# Editing an antibody Fv against a DUF1491 family protein

The target, a DUF1491 family protein from Hyphomicrobiales: MRLKSAIFVSALLRRAQVEGAYGVVVRRGSEEAGAIFVKASRLDGTAALYGPAPQSAFDEGAPGDRLFSVLVEPGRPEADADARIARELKFDPDIFVVEIEDRDGRHFLDLAKE

The starting heavy (HC) and light (LC) variable domains: VH: QVQLVQSGAEVKKPGSSVKVSCKASGGIIRMLEISWVRQAPGQGLEWMGSIFQIQDTENYAQKFQGRVTITADESTSTAYMELSSLRSEDTAVYYCARMGIRNIQHWGQGTLVTVSS VL: DIQMTQSPSSVSASVGDRVTITCRASQGIENDLNWYQQKPGKAPKLLIYAASDLSSGVPSRFSGSGSGTDFTLTISSLQPEDFATYYCQQLVSGITFGQGTKVEIK

This is the structural model for those sequences.
Amino acid sequence: MRLKSAIFVSALLRRAQVEGAYGVVVRRGSEEAGAIFVKASRLDGTAALYGPAPQSAFDEGAPGDRLFSVLVEPGRPEADADARIARELKFDPDIFVVEIEDRDGRHFLDLAKE
Amino acid sequence: QVQLVQSGAEVKKPGSSVKVSCKASGGIIRMLEISWVRQAPGQGLEWMGSIFQIQDTENYAQKFQGRVTITADESTSTAYMELSSLRSEDTAVYYCARMGIRNIQHWGQGTLVTVSS
Amino acid sequence: DIQMTQSPSSVSASVGDRVTITCRASQGIENDLNWYQQKPGKAPKLLIYAASDLSSGVPSRFSGSGSGTDFTLTISSLQPEDFATYYCQQLVSGITFGQGTKVEIK
Repeated sequence: MRLKSAIFVSALLRRAQVEGAYGVVVRRGSEEAGAIFVKASRLDGTAALYGPAPQSAFDEGAPGDRLFSVLVEPGRPEADADARIARELKFDPDIFVVEIEDRDGRHFLDLAKE
Repeated sequence: QVQLVQSGAEVKKPGSSVKVSCKASGGIIRMLEISWVRQAPGQGLEWMGSIFQIQDTENYAQKFQGRVTITADESTSTAYMELSSLRSEDTAVYYCARMGIRNIQHWGQGTLVTVSS
Repeated sequence: DIQMTQSPSSVSASVGDRVTITCRASQGIENDLNWYQQKPGKAPKLLIYAASDLSSGVPSRFSGSGSGTDFTLTISSLQPEDFATYYCQQLVSGITFGQGTKVEIK
């Protein structure tokens, strides 16, 4: 059974806090199954964006895992991540939008191998 | 980079309203949390309220509740602060500011509003 | 509301002096305390966030310390461009600023 989106997000934010980063839910989506988008801001005007990886590329041995892919590369202007989020919201208003602020750009996600 | 450019100085009579604009260039206003902070001559900084359209939230300082309305227009990338029932004590420089998660990252240049009879 | 009290309200110092400004919160705010510099006729500028972290481009002569209720901004060797008013700010419960500390060059 896959974790509810709200539970995954809550655990992600707690982990960020434990590691000394700071995160917030920018916009709540569907509690059970909303796709999760994470903006990782570096506090220098740059940010990266991560979104759900294609499920076909996965690791069966990790039940409940969510894998993410890079949608906007680290080091790009924050506005690039924000523009992508705005487009995703127009397509699907039920997504979660999460931001993690960290000087080193940490995101605490499991990324798909590509 | 995001830059905040505010409308020009205004002179108003007591009892009237003022609406100050704040255009966010290089950014998307819906994705920005915008606060309004004022500063009376020779005085400190006073937060008035904020808007964050992606959350559908508006927050107002208790002192200004009922007199201030903060809005934003996505199509023009512009936030607005309207203060009604003006008094001479409302003479101040009004700043818009882009919030980060834990701080105020960018400030507009300020708009002087003078309320005099 | 969380009230922020700065001390002193002004300080007169010479170039090269160490200047210390304190800020006290009426309730605990952990490390959610920022410092801003404002020069006459200009908007405030972020110096320090999270009590002790320097904002990008801020000279290392500025430092911040403290947690809970008691916080300090230090300028280790005052420069002519540091003449300004300094504000602390919390955002744990709403947003409140200290009343400001004016630093004047003697």

The site spanned strands carrying Tyr22, Val24, Glu99 and Glu101, a helix running through Glu78, Asp82 and Ile85, and nearby loops. Binder residues are marked HC or LC and numbered sequentially along each chain; unmarked residues are the target's. All structures and outcomes were computed, and none was confirmed by experiment. Each trial edited the baseline, the best design up to that point.

## Trial 1: HC Arg30Asn, Phe52Trp and Ile101Asn

Asparagine went in place of HC Arg30, which sat near the similarly charged Arg27, and tryptophan in place of HC Phe52, which touched Val26. Another asparagine replaced HC Ile101, which lay against Tyr22, Val24, Glu99 and Glu101.

Once these edits were introduced, predicted binding became far weaker. No reliable pose emerged, though losing isoleucine's hydrophobic surface was a plausible cause.

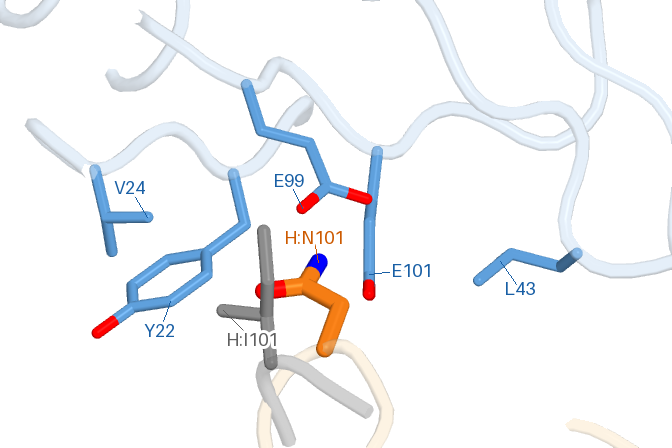
HC Ile101Asn overlaid on the baseline pose near Tyr22, Val24 and Glu101, with the old side chain gray, the new one orange and target residues blue. Only one of the repeated predictions is pictured each time, with dashes for its possible hydrogen bonds; the description keeps to bonds found in a majority of the models.

## Trial 2: HC Arg30Asn and Ile101Ser

Asparagine again replaced HC Arg30 beside Arg27, now with serine in place of HC Ile101, whose backbone hydrogen-bonded to Glu101.

This variant's modelled binding was far weaker than the baseline's. The Fv docked differently, with the asparagine grazing Arg84 and the serine's backbone bonding to Arg2. Serine was perhaps too small to hold the original site.

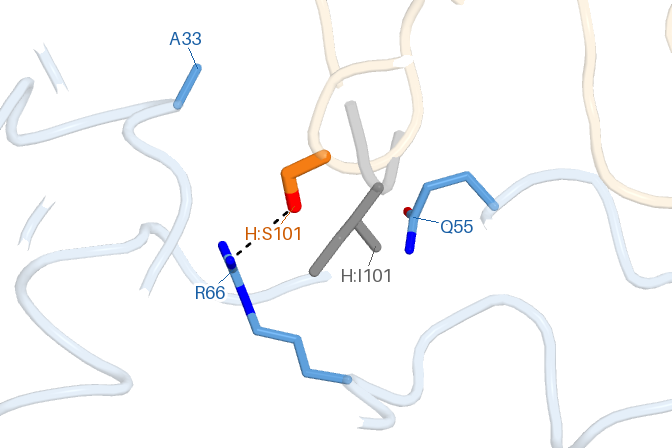
HC Ile101Ser, with the old binder overlaid on the new pose, near the target's Ala33, Gln55 and Arg66.

## Trial 3: HC Leu32Lys

Lysine went in place of HC Leu32, which only brushed Asp82.

The call was that predicted binding went down. The lysine formed a salt bridge with Glu78 but also approached Lys39, and LC Tyr49 lost its hydrogen bond to Arg103. Repulsion and that lost bond may have outweighed the new pairing.

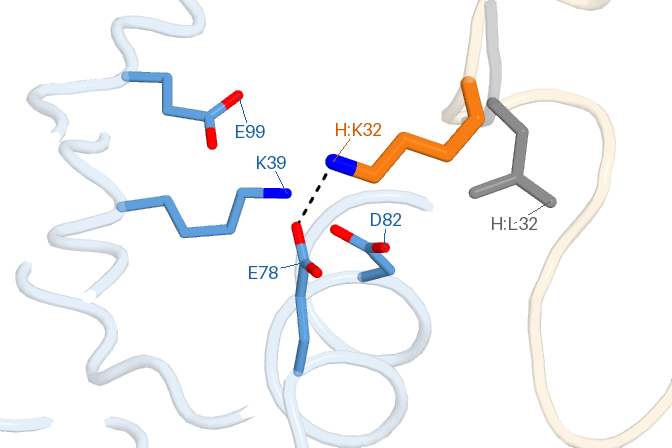
HC Leu32Lys near Lys39, Glu78 and Asp82.

## Trial 4: HC Met31Leu, Arg102Lys and Gln105Arg

Leucine went in place of HC Met31, which rested on Asp82 and Ile85, and lysine in place of HC Arg102, which rested on Tyr22. Arginine replaced HC Gln105, which skimmed Leu43 and Glu101.

With these edits, the Fv became a tighter binder in prediction, and the new baseline. The leucine and lysine kept their predecessors' partners, while the arginine formed salt bridges with Glu78, Glu99 and Glu101. HC Asn103 gained a hydrogen bond to Glu101 and LC Ser56 reached Asp44, although HC Ile54 lost several contacts. Positive charge in that acidic cluster seemed the likeliest benefit, but no edit was tested alone.

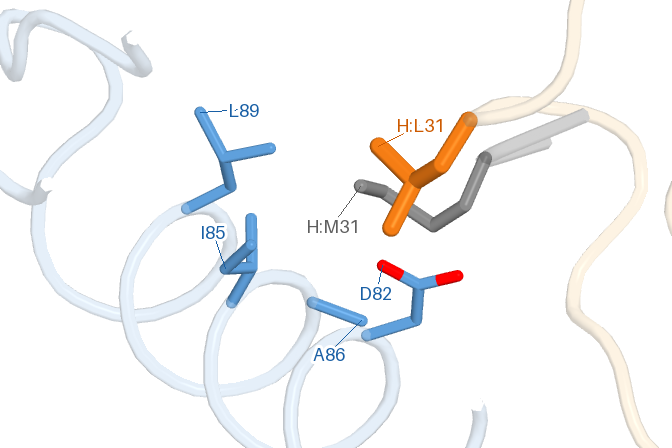
HC Met31Leu beside Asp82, Ile85 and Leu89.

## Trial 5: HC Gly100Phe and Ile101Thr

Phenylalanine went in place of HC Gly100, which grazed Glu101, and threonine in place of HC Ile101, which covered the strands around Val24 and Glu99.

Computed binding was far weaker than the baseline's, with no dependable pose. The ring may have crowded the loop, while threonine offered less hydrophobic surface.

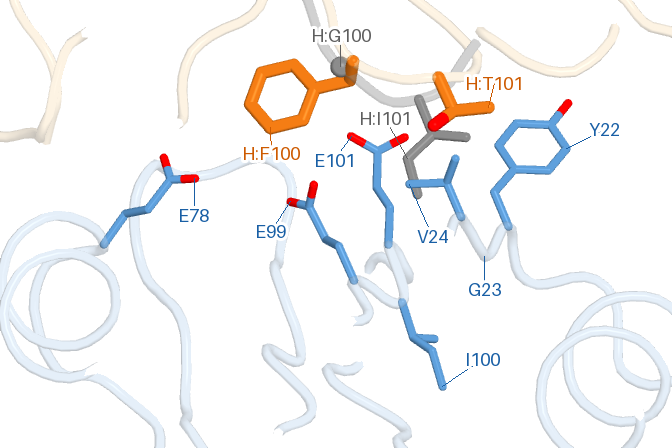
HC Gly100Phe and Ile101Thr overlaid on the baseline pose near Tyr22, Val24 and Glu101.

## Trial 6: HC Gly26Pro, Leu31Val and Arg105Pro

Proline went in place of both HC Gly26, marginally touching Ala79, and HC Arg105, paired with the glutamates. Valine replaced HC Leu31, which leaned on Asp82 and Ile85.

Predicted binding was sharply down, and the pose was uncertain. Proline cannot form salt bridges and restricts the backbone, either of which could have mattered.

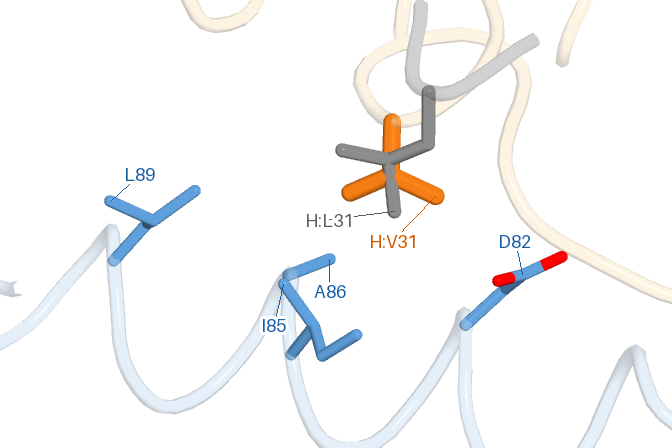
HC Leu31Val near Asp82, Ile85 and Ala86.

## Trial 7: HC Arg98His and LC Tyr49Trp

Histidine went in place of HC Arg98, which paired with Glu78 close to Lys39, and tryptophan in place of LC Tyr49, which touched Leu43.

Once both were in, the Fv was predicted to be a much weaker binder. The tryptophan kept Leu43 and added Tyr22, but the histidine scarcely reached Glu78, and HC Phe52 left Val26. Shorter and mostly neutral, histidine was probably a poor partner for the glutamate.

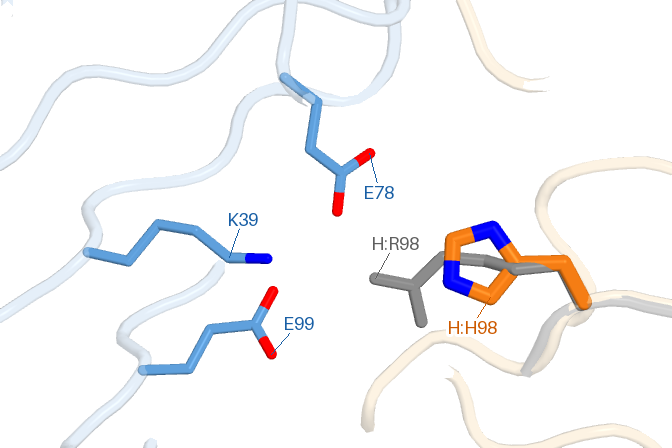
HC Arg98His near Lys39, Glu78 and Glu99.

## Trial 8: HC Ile28Val and LC Asp53Arg

Valine went in place of HC Ile28, which lay on Asp82 and Ala83, and arginine in place of LC Asp53, which had no consistent partner.

This variant's modelled binding was stronger, and it became the baseline. The valine touched Asp82 and Ala86, while the arginine lay against Gly20 and hydrogen-bonded to its backbone. HC Phe52 lost Val26 here too. Arginine's reach may have helped, though the edits were not separated.

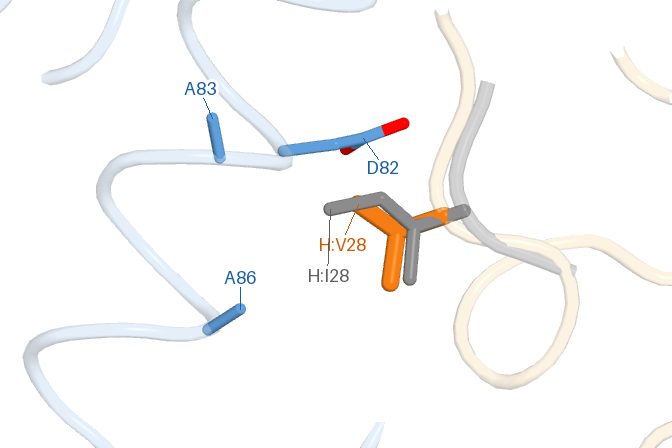
HC Ile28Val beside Asp82, Ala83 and Ala86.

## Trial 9: HC Glu33Lys

Lysine went in place of HC Glu33, which made no lasting contact with the target.

Predicted binding was up, and the edit was carried forward. The lysine found no steady partner either, although HC Arg105 gained a hydrogen bond to Ser41. Direct contacts did not explain the gain; the charge reversal may have suited the acidic site from a distance.

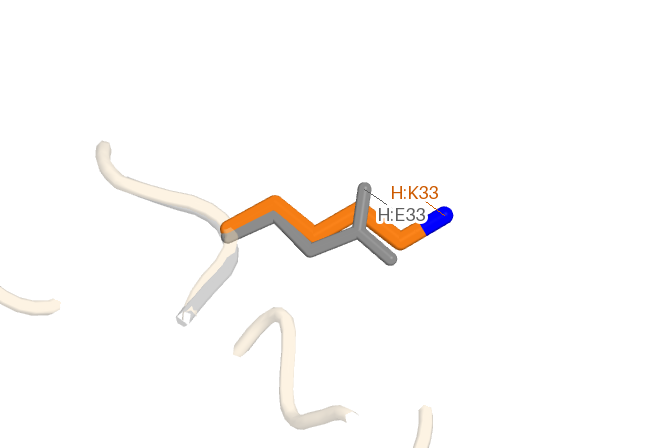
HC Glu33Lys, with no target residue close enough to draw.

## Trial 10: HC Gly100His, Ile101Met and Arg105Tyr

Histidine went in place of HC Gly100 beside Glu101, methionine in place of HC Ile101 on the strands, and tyrosine in place of HC Arg105 among the glutamates.

These edits left a far weaker predicted binder, in a shifted pose. The histidine hydrogen-bonded to Glu99, but the methionine kept only Val24 and Glu99, and the tyrosine held nothing consistently. HC Arg98 also lost a salt bridge to Glu99. Reduced packing and charge pairing probably both contributed.

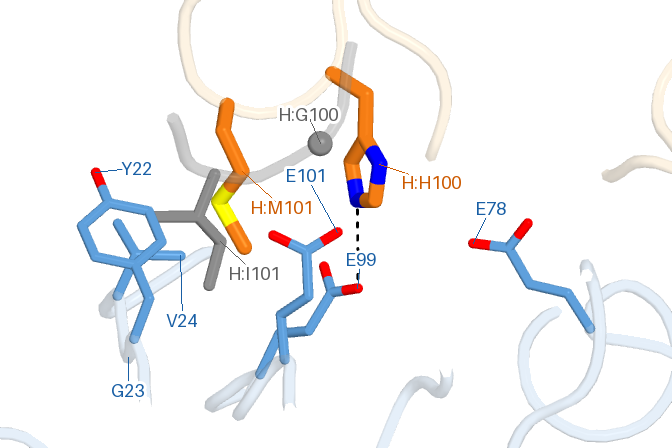
HC Gly100His and Ile101Met near Val24, Glu99 and Glu101.

## Trial 11: HC Leu32Ala and LC Ser56Leu

Alanine went in place of HC Leu32, which brushed Glu78 and Asp82, and leucine in place of LC Ser56, which touched Asp44.

Computed binding was about on par with the baseline's, so neither edit was kept. The alanine had no stable contact, the leucine added Arg103, and HC Arg98 traded Glu99 for Asp82. Small gains and losses may have cancelled.

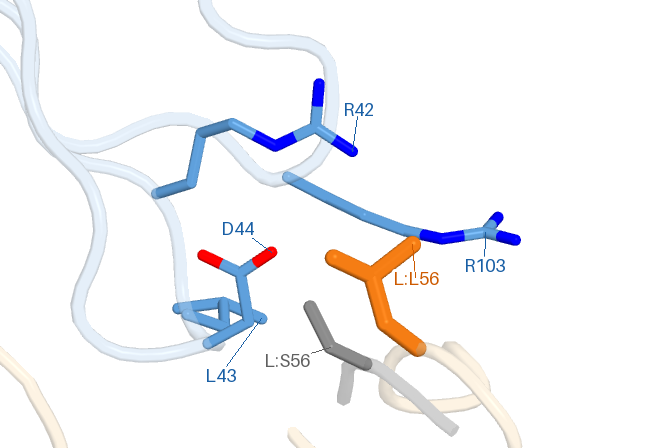
LC Ser56Leu near Leu43, Asp44 and Arg103.

## Trial 12: HC Ile101His and Arg105His

Histidine went in place of both HC Ile101, spread across the strands, and HC Arg105, bonded to Ser41 and the glutamates.

The prediction put binding far down. HC His101 kept Tyr22, Val24 and the backbone bond to Glu101, but HC His105 merely leaned on Leu43, and HC Asn103 lost its hydrogen bond. The missing salt bridges were a likely cost.

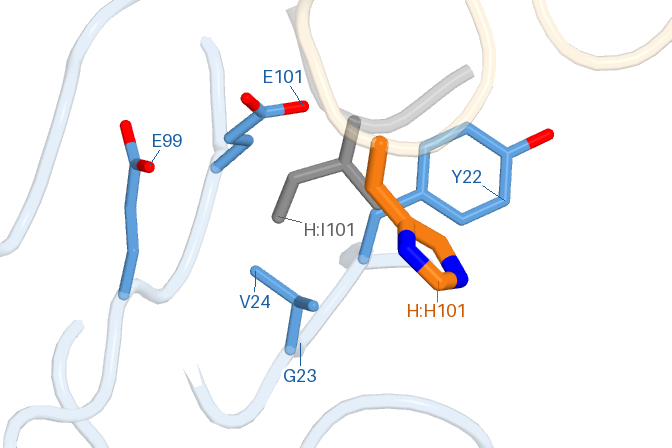
HC Ile101His near Tyr22, Val24 and Glu101.

## Trial 13: HC Lys102Phe and Arg105Thr

Phenylalanine went in place of HC Lys102, which rested on Tyr22, and threonine in place of HC Arg105 at the acidic cluster.

With this pair, expected binding became much weaker. The phenylalanine stayed on Tyr22, joined by LC Ala50, while the threonine only skimmed Leu43 and Glu101. Extra packing apparently could not make up for the lost positive charges.

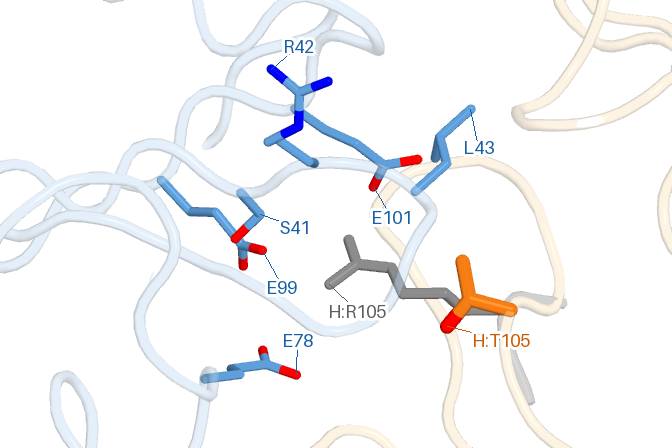
HC Arg105Thr near Glu78, Glu99 and Glu101.

## Trial 14: HC Gly100Arg and Asn103Arg

Arginine went in place of both HC Gly100, which grazed Glu101, and HC Asn103, which hydrogen-bonded to it.

Modelled binding was weaker than the baseline's. HC Arg100 bonded to Ser41 and the glutamate cluster, close to Lys39, and HC Arg103 paired with Glu101. But the pose shifted: HC Arg98 lost Glu99, HC Ile101 lost Gly23, and HC Gln55 lost its bond to the Val25 backbone. The newcomers may have competed for glutamates that already had partners.

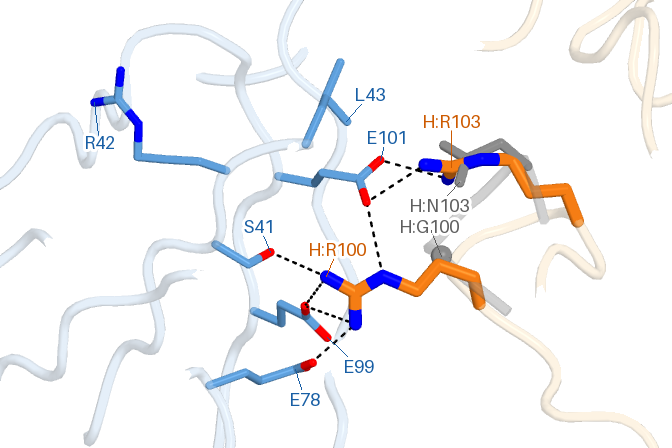
HC Gly100Arg and Asn103Arg near Ser41, Glu78, Glu99 and Glu101.

## Trial 15: HC Leu31Glu and Arg105Lys

Glutamate went in place of HC Leu31, which lay against Asp82 and Ile85, and lysine in place of HC Arg105, which bridged the glutamates.

Predicted binding fell steeply, leaving no trustworthy pose. Asp82 could have repelled the glutamate, and lysine may not have matched arginine's broad hydrogen-bonding group.

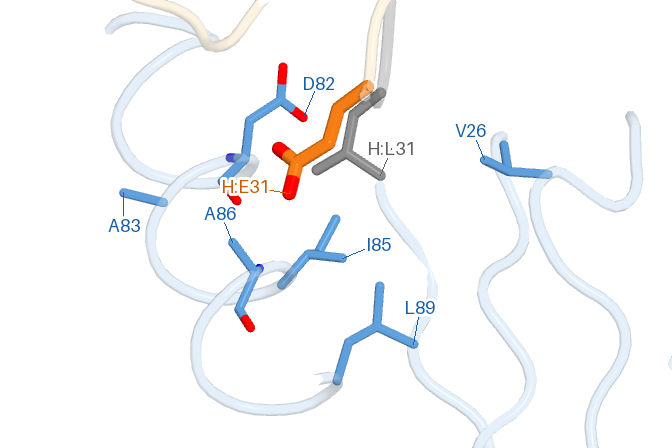
HC Leu31Glu overlaid on the baseline pose near Asp82, Ile85 and Leu89.

## Trial 16: HC Arg98Phe and Ile101Met

Phenylalanine went in place of HC Arg98, paired with Glu78 and Glu99, and methionine in place of HC Ile101, seated over Tyr22 and Val24.

Once these were introduced, the Fv was a far weaker binder in prediction, and its placement was uncertain. Phenylalanine offered no charge, and flexible methionine may have fitted less snugly than isoleucine.

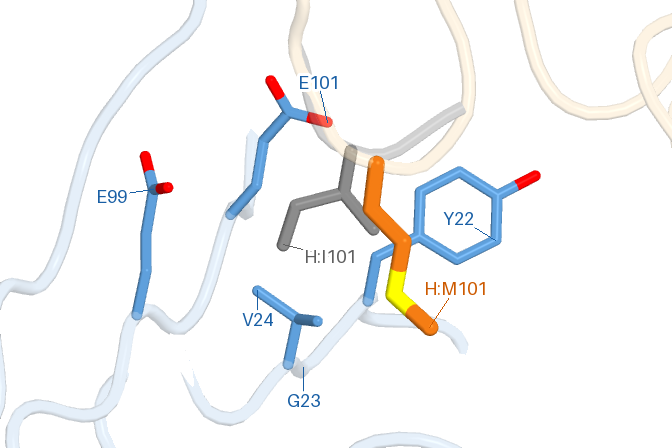
HC Ile101Met overlaid on the baseline pose near Tyr22, Val24 and Glu99.

## The final design

The best design came from trial 9 and carried HC Val28, Leu31, Lys33, Lys102 and Arg105, plus LC Arg53. Its predicted binding was far stronger than the starting design's, with a confidently modelled interface.

Its sequence: VH: QVQLVQSGAEVKKPGSSVKVSCKASGGVIRLLKISWVRQAPGQGLEWMGSIFQIQDTENYAQKFQGRVTITADESTSTAYMELSSLRSEDTAVYYCARMGIKNIRHWGQGTLVTVSS VL: DIQMTQSPSSVSASVGDRVTITCRASQGIENDLNWYQQKPGKAPKLLIYAASRLSSGVPSRFSGSGSGTDFTLTISSLQPEDFATYYCQQLVSGITFGQGTKVEIK

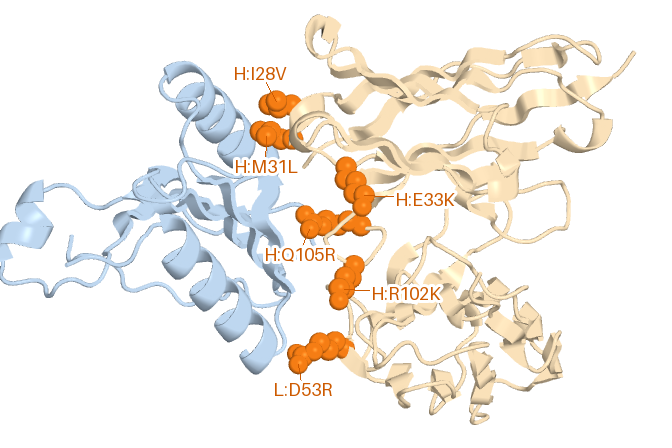
The final complex, with the target pale blue, the binder pale orange and side chains that differ from the start as orange spheres.

## What this target wants

The predictions favored arginines at HC positions 98 and 105, facing the cluster of Glu78, Glu99 and Glu101, and a branched hydrophobic isoleucine at HC position 101, over Tyr22 and Val24. Every variant that replaced one of these fared far worse, though always with other edits present.

Around that core, the favored design had aliphatic HC Val28 and Leu31 on the Asp82 helix, HC Lys102 on Tyr22, and hydrogen bonds from HC Asn103 to Glu101, HC Gln55 to the strand backbone, and LC Arg53 to Gly20. Lysine beat glutamate at HC position 33 without steady contact.

Positive charge was not favored everywhere. The predictions argued against lysine at HC position 32, near Lys39, and against crowding more arginines into the cluster. They also cautioned, less directly, against bulky replacements for HC Gly100 and an acid facing Asp82.